The target is craniofacial development protein 2-like from Macrobrachium rosenbergii, possibly just one domain of it: MIRIGTLNVGSMTGKSREVAEMMNTRRVDILFVQETRWRGNKAKEIGGGCKLLYSGADENGRSGVGIIVNSELKEKVVEVKRSGSRIMKVKLMLSEEVLNVISAYAPQAGCDEEEKSLFWRELDEVLTSISEERESCIGWRLEWTYRYR

The starting design is a 93-residue minibinder: DEDEDEDEDELEVEELELELEVEDEDDPDERRRFRIIIIIIKDKKGKIKSIAIMPEGQANNTFFWITLKKKDGGWVLDAKAEPGPNPVPLEFN

A model of the two together, with the target as the first chain:
């Protein structure tokens, strides 16, 4: 059983230890975080055996997403893909299965249409890369883009 | 003798949309709506290969989780939603 959470932290500055302790207390194995507001594309040990993989905030210091994995799962990460400040993917090798988990933080309704279009294009590219060995996913990609226009 | 089309290579995409109402940070008499979209990519047997969680809207300390359970050599969704304290700091005790 794998418990996956999502949490808008507002800023990761000064919160790393608290978030790691929350994951352990609530037995969350994977936590998607939004509004980290950290620049750079790095991985960081945050305490409690948890590891944060993050994609940096944008030019205006907004957004930033991350994926935090607990001590057991951090040794099972086999791929990390970062796409802008709002999308991040981690591929996990779980026993005999591969699982991709994607942290995606959509722009608010009030954001520019250009920013929204960029986000959806980036998300589509990430999802397409998961399915590169499966041509049937082309139908999903077109339906997704059409639905949100 | 069934005459069904079957595509062994096709992946199925499922979208789940959850809408939550939380108290507005600036006005406790107001309620904000806040949406979470979960995108699930499955094989033809219904086993999850990829999962994306895509919150929309801005709500600090909003916490939500799902559970994946192992079934027949794969993962299936056992979703649960719990709106966290919005927008308050995390507390650890």
């Amino acid at each position: 059983m794998i418990r996956i959470g999502t949490l808008n932290v507002g800023s990761m500055t000064g919160k790393s230890r608290e978030v790691a302790e929350m994951m352990n207390t609530r037995r969350v194995d994977i936590l998607f975080v939004q509004e980290t507001r950290w620049r750079g594309n790095k991985a960081k040990e945050i305490g409690g055996g948890c590891k944060l993989l993050y994609s940096g905030a944008d030019e205006n210091g907004r957004s930033g997403v991350g994926i935090i994995v607990n001590s057991e799962l951090k040794e099972k990460v086999v791929e990390v893909k970062r796409s802008g400040s709002r999308i991040m993917k981690v591929k996990l090798m779980l026993s005999e299965e591969v699982l991709n988990v994607i942290s995606a933080y959509a722009p608010q309704a009030g954001c520019d249409e250009e920013e929204k279009s960029l986000f959806w294009r980036e998300l589509d590219e990430v999802l397409t890369s998961i399915s590169e060995e499966r041509e049937s996913c082309i139908g999903w990609r077109l339906e997704w883009t059409y639905r949100y226009r | 003798d069934e005459d069904e089309d079957e595509d062994e290579d096709e992946l199925e995409v499922e979208e789940l949309e959850l809408e939550l109402e939380v108290e507005d940070e600036d006005d406790p008499d107001e309620r904000r709506r806040f949406r979470i979209i979960i995108i699930i990519i499955k094989d033809k047997k219904g086993k999850i290969k990829s999962i994306a969680i895509m919150p929309e809207g801005q709500a600090n300390n909003t916490f939500f989780w799902i559970t994946l359970k192992k079934k027949d050599g794969g993962w299936v969704l056992d979703a649960k939603a719990e709106p966290g304290p919005n927008p308050v700091p995390l507390e650890f005790n």

All structures and outcomes here are computed predictions, not measurements.

Two binder strands pair with the target through backbone hydrogen bonds. Strand 3, around residues 49 to 55, runs along target N100 to A104, while strand 4, around 63 to 68, follows target I2 to T6. Their side chains meet a largely hydrophobic surface, and the binder's tail reaches the target helix carrying E18. This design is the first template, and each variant is compared with the template of the moment.

The first variant is I39L+M54Y. Binder I39 only grazes target L123, while M54 lies against A104, A106, F119 and W120. The variant ranks lower. L39 meets target W140 and W144, and Y54 reaches W144 but gives up A104 and F119. A rigid ring may fit poorly where methionine can bend, though either replacement could be responsible.

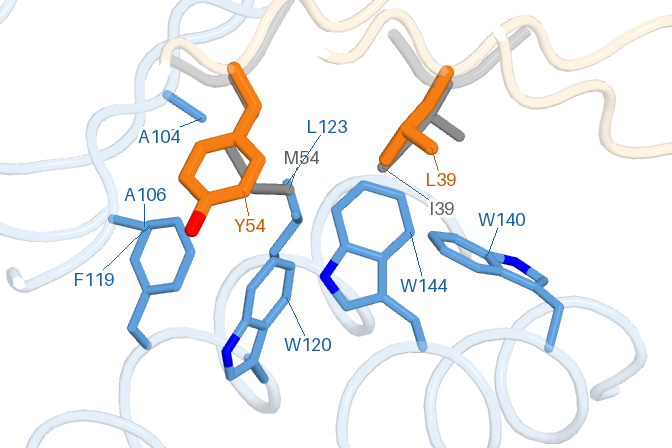
M54Y and I39L near target A104, F119, W120 and W144, with old side chains in gray, new ones in orange and target residues in blue. Only one of the repeated predictions is pictured each time, with dashes for its possible hydrogen bonds; a bond that most other predictions lack is treated as absent in the text.

A59P+V88I changes two loop residues: A59 brushes target N8, and V88 has no lasting contact. This pair ranks higher and becomes the template. The new side chains make only glancing contacts, P59 with N8 and I88 with R26, but binder Q58 gains hydrogen bonds to target T6, and S50 gains one to N100. Proline may hold the loop in a shape that suits its neighbor Q58.

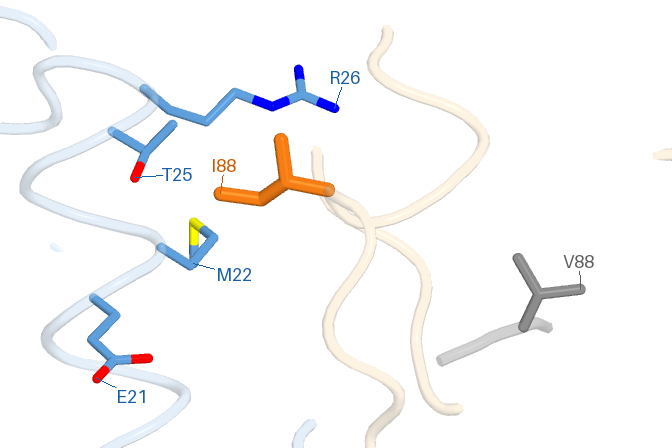
V88I near target M22, T25 and R26, with the old binder laid onto the new pose.

In D9Y+N60Y, the outgoing residues sit at the edge of the interface, D9 near target E133 and N60 near N8 and G10. The ranking is essentially unchanged, so the template stays. Y9 finds no steady partner, while Y60 rests on target V9 and G10 and hydrogen bonds to K15. These added contacts bring no apparent benefit.

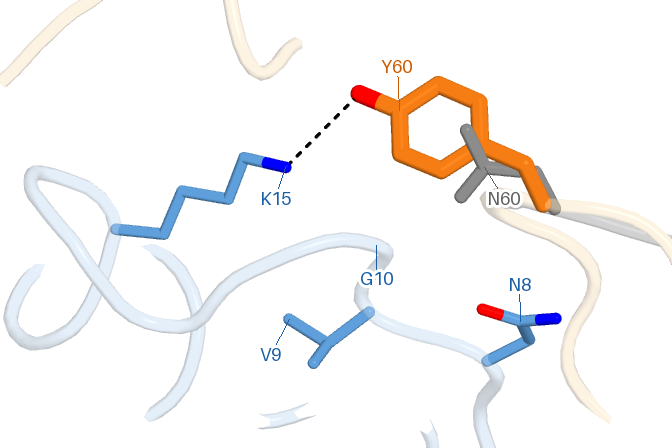
N60Y beside target N8, V9, G10 and K15.

M54F+F92E replaces the methionine that contacts target A104, A106, F119 and W120, along with a tail phenylalanine lying on K15, E18 and V19. The result ranks lower. F54 keeps A104 and W120 and adds L123, but loses A106 and F119, and binder I53 loses its backbone bond to A104. E92 has no steady contact. The ring at 54 and the lost tail packing are both plausible costs.

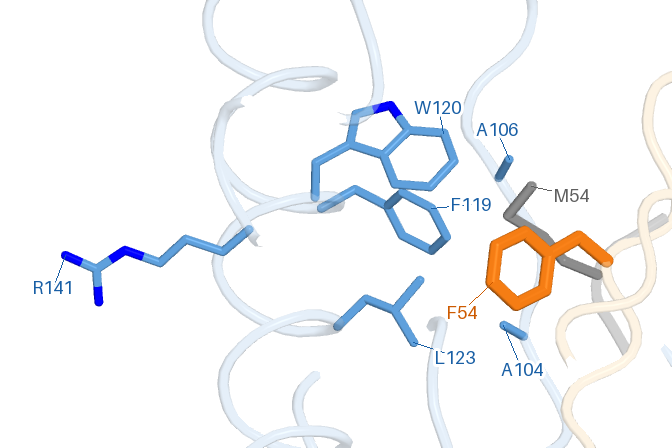
M54F among target A104, A106, F119, W120 and L123.

Next comes R35G+I88T, where R35 has no stable contact and I88 just reaches target R26. It ranks about level with the template, which is kept. Neither new residue engages the target. Since isoleucine at 88 seems dispensable, the earlier gain more likely came from P59, although that replacement is never tested alone.

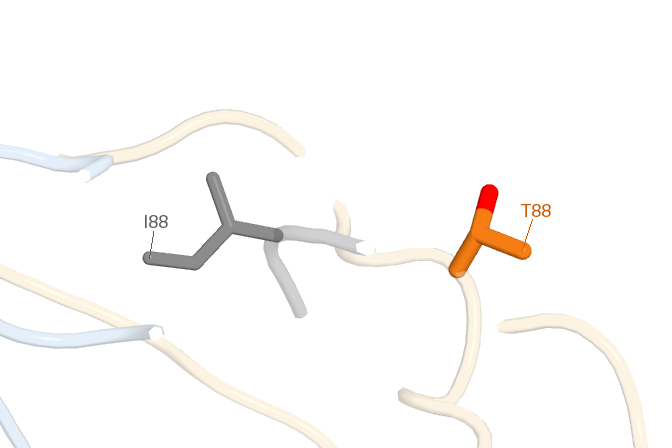
I88T with the old binder laid onto the new pose and no target residue close enough to draw.

D9N+I66L alters D9, at the fringe near target E133, and I66, whose backbone pairs with target I4. Here the variant ranks lower. L66 keeps the pairing, N9 skims R134, and binder K69 picks up target M1, so the contacts do not explain the drop. One possibility is that beta-branched isoleucine supports the strand better than leucine.

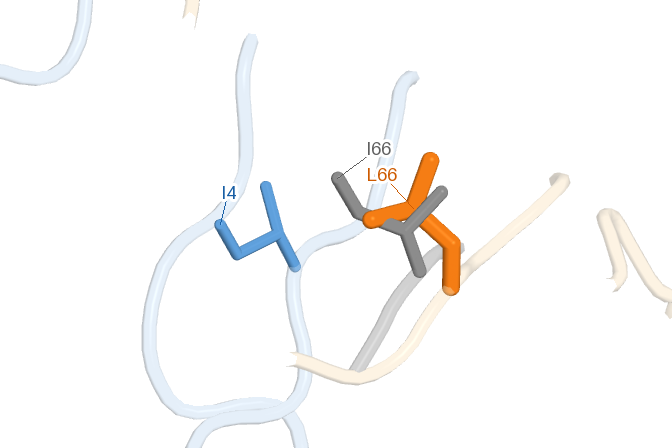
I66L next to target I4.

R35S+F63T combines the unengaged R35 with F63, whose ring nestles among target G5, L7, M22, R26, V28 and L31. It ranks below the template. S35 remains unengaged, and T63 only brushes T6 and L7. Binder W65 leaves target R3 for G5, M22 and V28, apparently moving into the vacancy. Because position 35 tolerated glycine, the likely cause is that small, polar threonine cannot fill this hydrophobic pocket.

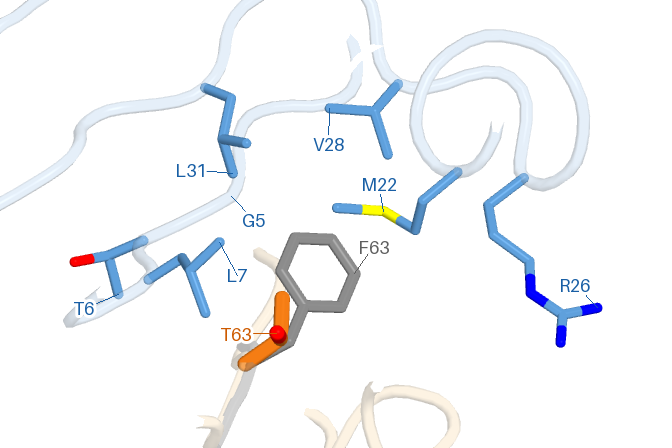
F63T amid target G5, L7, M22, R26, V28 and L31.

With E8V+R35M, neither original residue has a steady hold on the target. The ranking hardly moves, and neither replacement is kept. V8 lightly touches target S131 and E133, M35 finds no partner, and binder E17 gains a salt bridge to R141. Such peripheral changes seem to count for little.

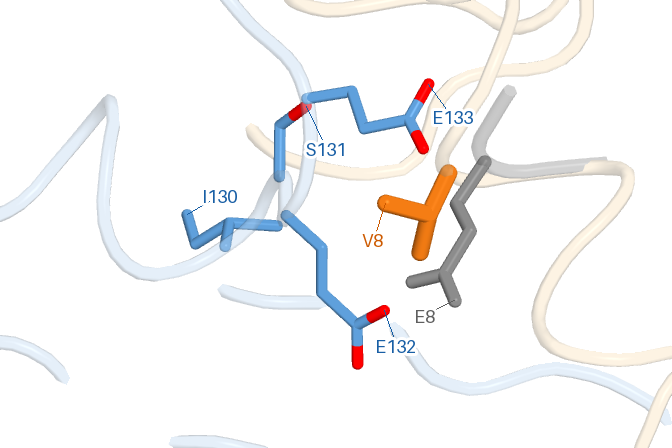
E8V near target I130, S131, E132 and E133.

D9H+N61T replaces D9, close to target E133, and N61, which shares a backbone hydrogen bond with target N8. The variant ranks about the same, leaving the template in place. H9 grazes R134, T61 loses the bond, and the pose shifts. Binder Q58 also loses its backbone bond to N8, while L11, N60 and P87 gain packing on target R134, N8 and R26, respectively. The gains may offset the losses.

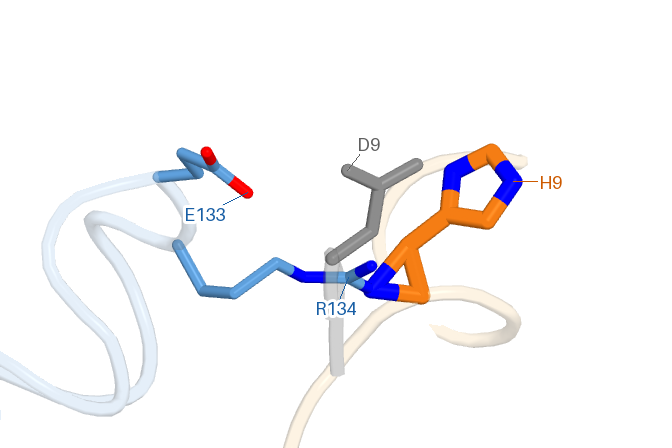
D9H beside target E133 and R134.

I51L+M54V makes two replacements in strand 3. I51 pairs with target N100 and I102 and leans on V101, while M54 contacts A104, A106, F119 and W120. The combination ranks higher and is the new template. L51 retains the backbone bonds but not the V101 contact. V54 keeps A104, F119 and W120, and binder I37 now reaches W120 too, although I53 loses its backbone bond to A104. Compact, strand-friendly valine may let the surfaces settle together where the aromatic rings did not, but L51 could share the credit.

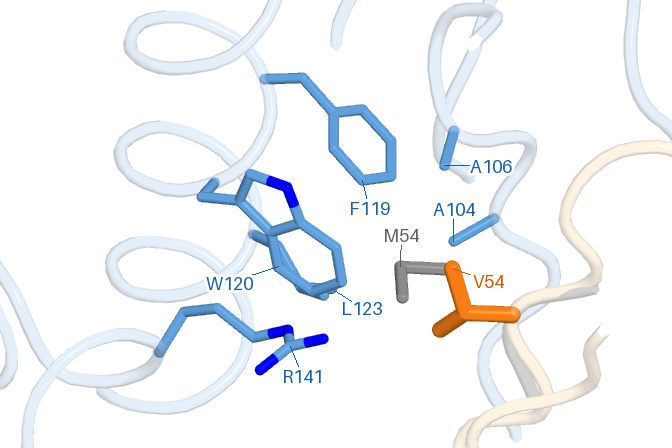
M54V among target A104, A106, F119 and W120.

In S50A+W65E, the serine lightly touches target N100, I102 and I130, and the tryptophan lies against R3. This one ranks lower. A50 packs against N100 and I130, E65 forms a salt bridge with R3, and strand 3 gains backbone bonds. But the pose shifts, separating binder N61, W75 and L90 from target K15, M1 and M22, respectively. An exposed charge pair may be a poor substitute for tryptophan's broad face.

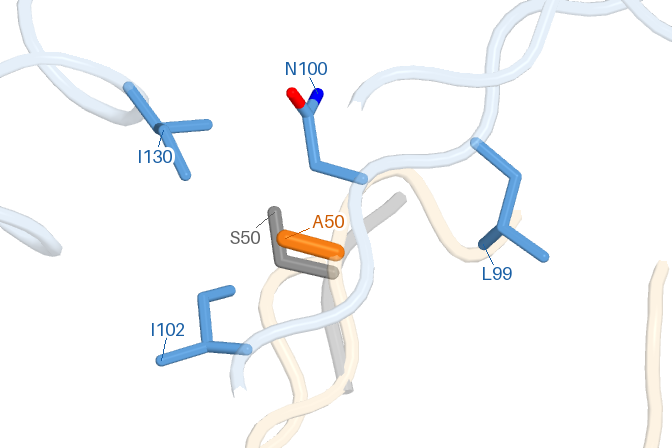
S50A near target L99, N100, I102 and I130.

I36H+I53V changes I36, which skims target T6, and I53, which rests on T6 and F32 and pairs with I102. The variant falls below the template in rank. H36 still skims T6, while V53 keeps the old contacts and adds a backbone bond to A104. However, binder Q58 loses its packing and hydrogen bonds with T6. That loss may explain the result, and it echoes the improvement seen when those bonds appeared.

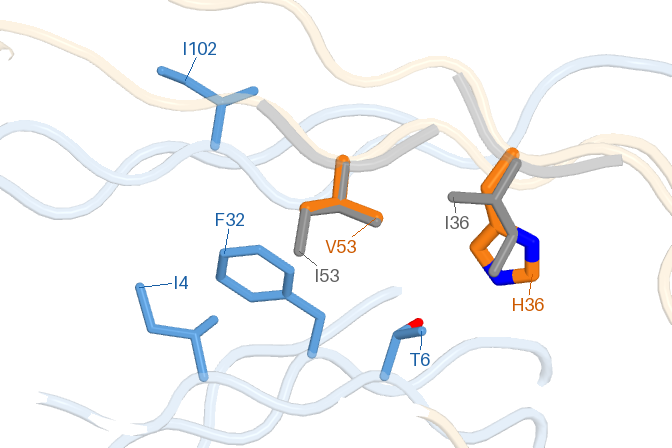
I53V and I36H near target I4, T6, F32 and I102.

N61R+F64V involves N61, bonded to target N8 and K15, and F64, which both pairs with and lies on T6. A lower ranking follows. The backbone bonds survive and V64 still touches T6, but R61 lacks the bond to K15. The pose shifts: binder E82 gains a salt bridge to R26, while W75, L90 and F92 lose target M1, M22 and E18, respectively. Arginine may be unwelcome near a lysine, or the smaller valine may leave the strand less well seated.

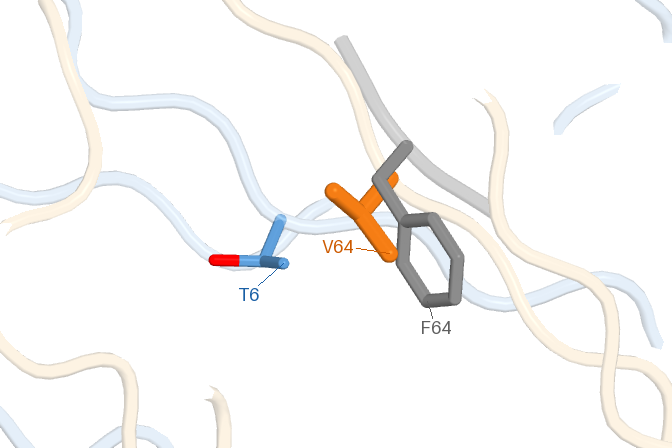
F64V beside target T6.

F63V+L68P acts on both ends of strand 4. F63 sits among target G5, M22, R26, V28 and L31, while L68 pairs with I2 and packs against I4. The variant ranks far lower. V63 packs only on L7, P68 has no stable contact, and in the shifted pose binder W75 leaves target M1 and I2. Proline has no backbone NH to donate, so it probably breaks the strand pairing while valine underfills the pocket.

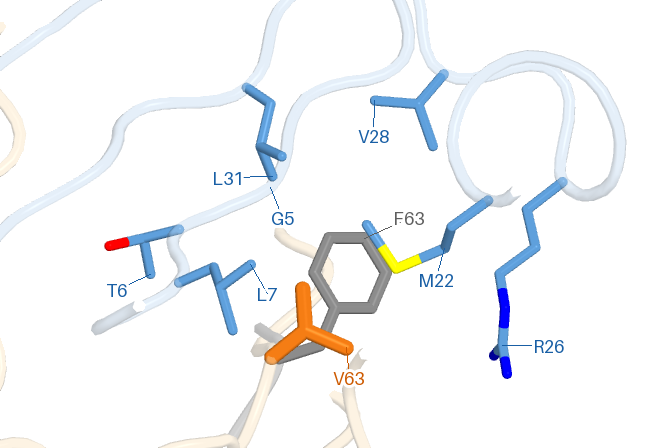
F63V amid target G5, L7, M22, R26, V28 and L31.

E56R+L68Y replaces E56, which rests on target A106, and L68, with its backbone bond to I2 and packing on I4. It ranks far below the template. R56 only brushes A106 and Y148, and Y68 keeps the bond but loses I4. The pose shifts, and binder F92 comes away from target E18 and V19. Both replacements tried at 68 lose the I4 packing, which suggests leucine's shape matters, though the charge reversal at 56 may also contribute.

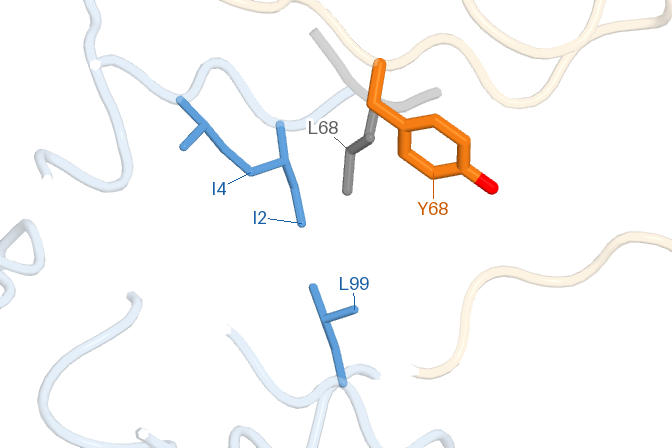
L68Y near target I2, I4 and L99.

The best design overall carries A59P+V88I and I51L+M54V. It ranks far higher than the start and has a confidently predicted interface: DEDEDEDEDELEVEELELELEVEDEDDPDERRRFRIIIIIIKDKKGKIKSLAIVPEGQPNNTFFWITLKKKDGGWVLDAKAEPGPNPIPLEFN

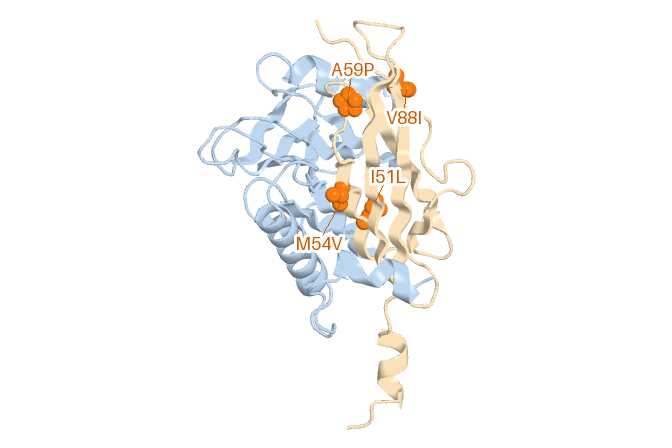
The final complex, with the target in pale blue, the binder in pale orange and side chains that differ from the start as orange spheres.

For this target, the predictions favor two well-paired binder strands, with residues 49 to 53 along target N100 to I102 and residues 64 to 68 along I2 to T6. Since replacements came in pairs, individual side-chain preferences remain inferences. They point to a large hydrophobic ring at binder 63 for the pocket around target M22, V28 and L31, leucine at 68 against I4, and a compact hydrophobic residue at 54 against A104, F119 and W120. The higher-ranking designs also retain W65 on target R3, F92 on the E18 helix, isoleucine at 53 and 66, and a loop with P59 in which Q58 hydrogen bonds to target T6.

The predictions disfavor aromatic rings at 54, small residues at 63, proline or tyrosine at 68, and glutamate in place of the aromatics at 65 and 92. Binder positions 8, 9, 35, 60 and 88 look more forgiving, and extra contacts around the rim show little sign of improving predicted binding.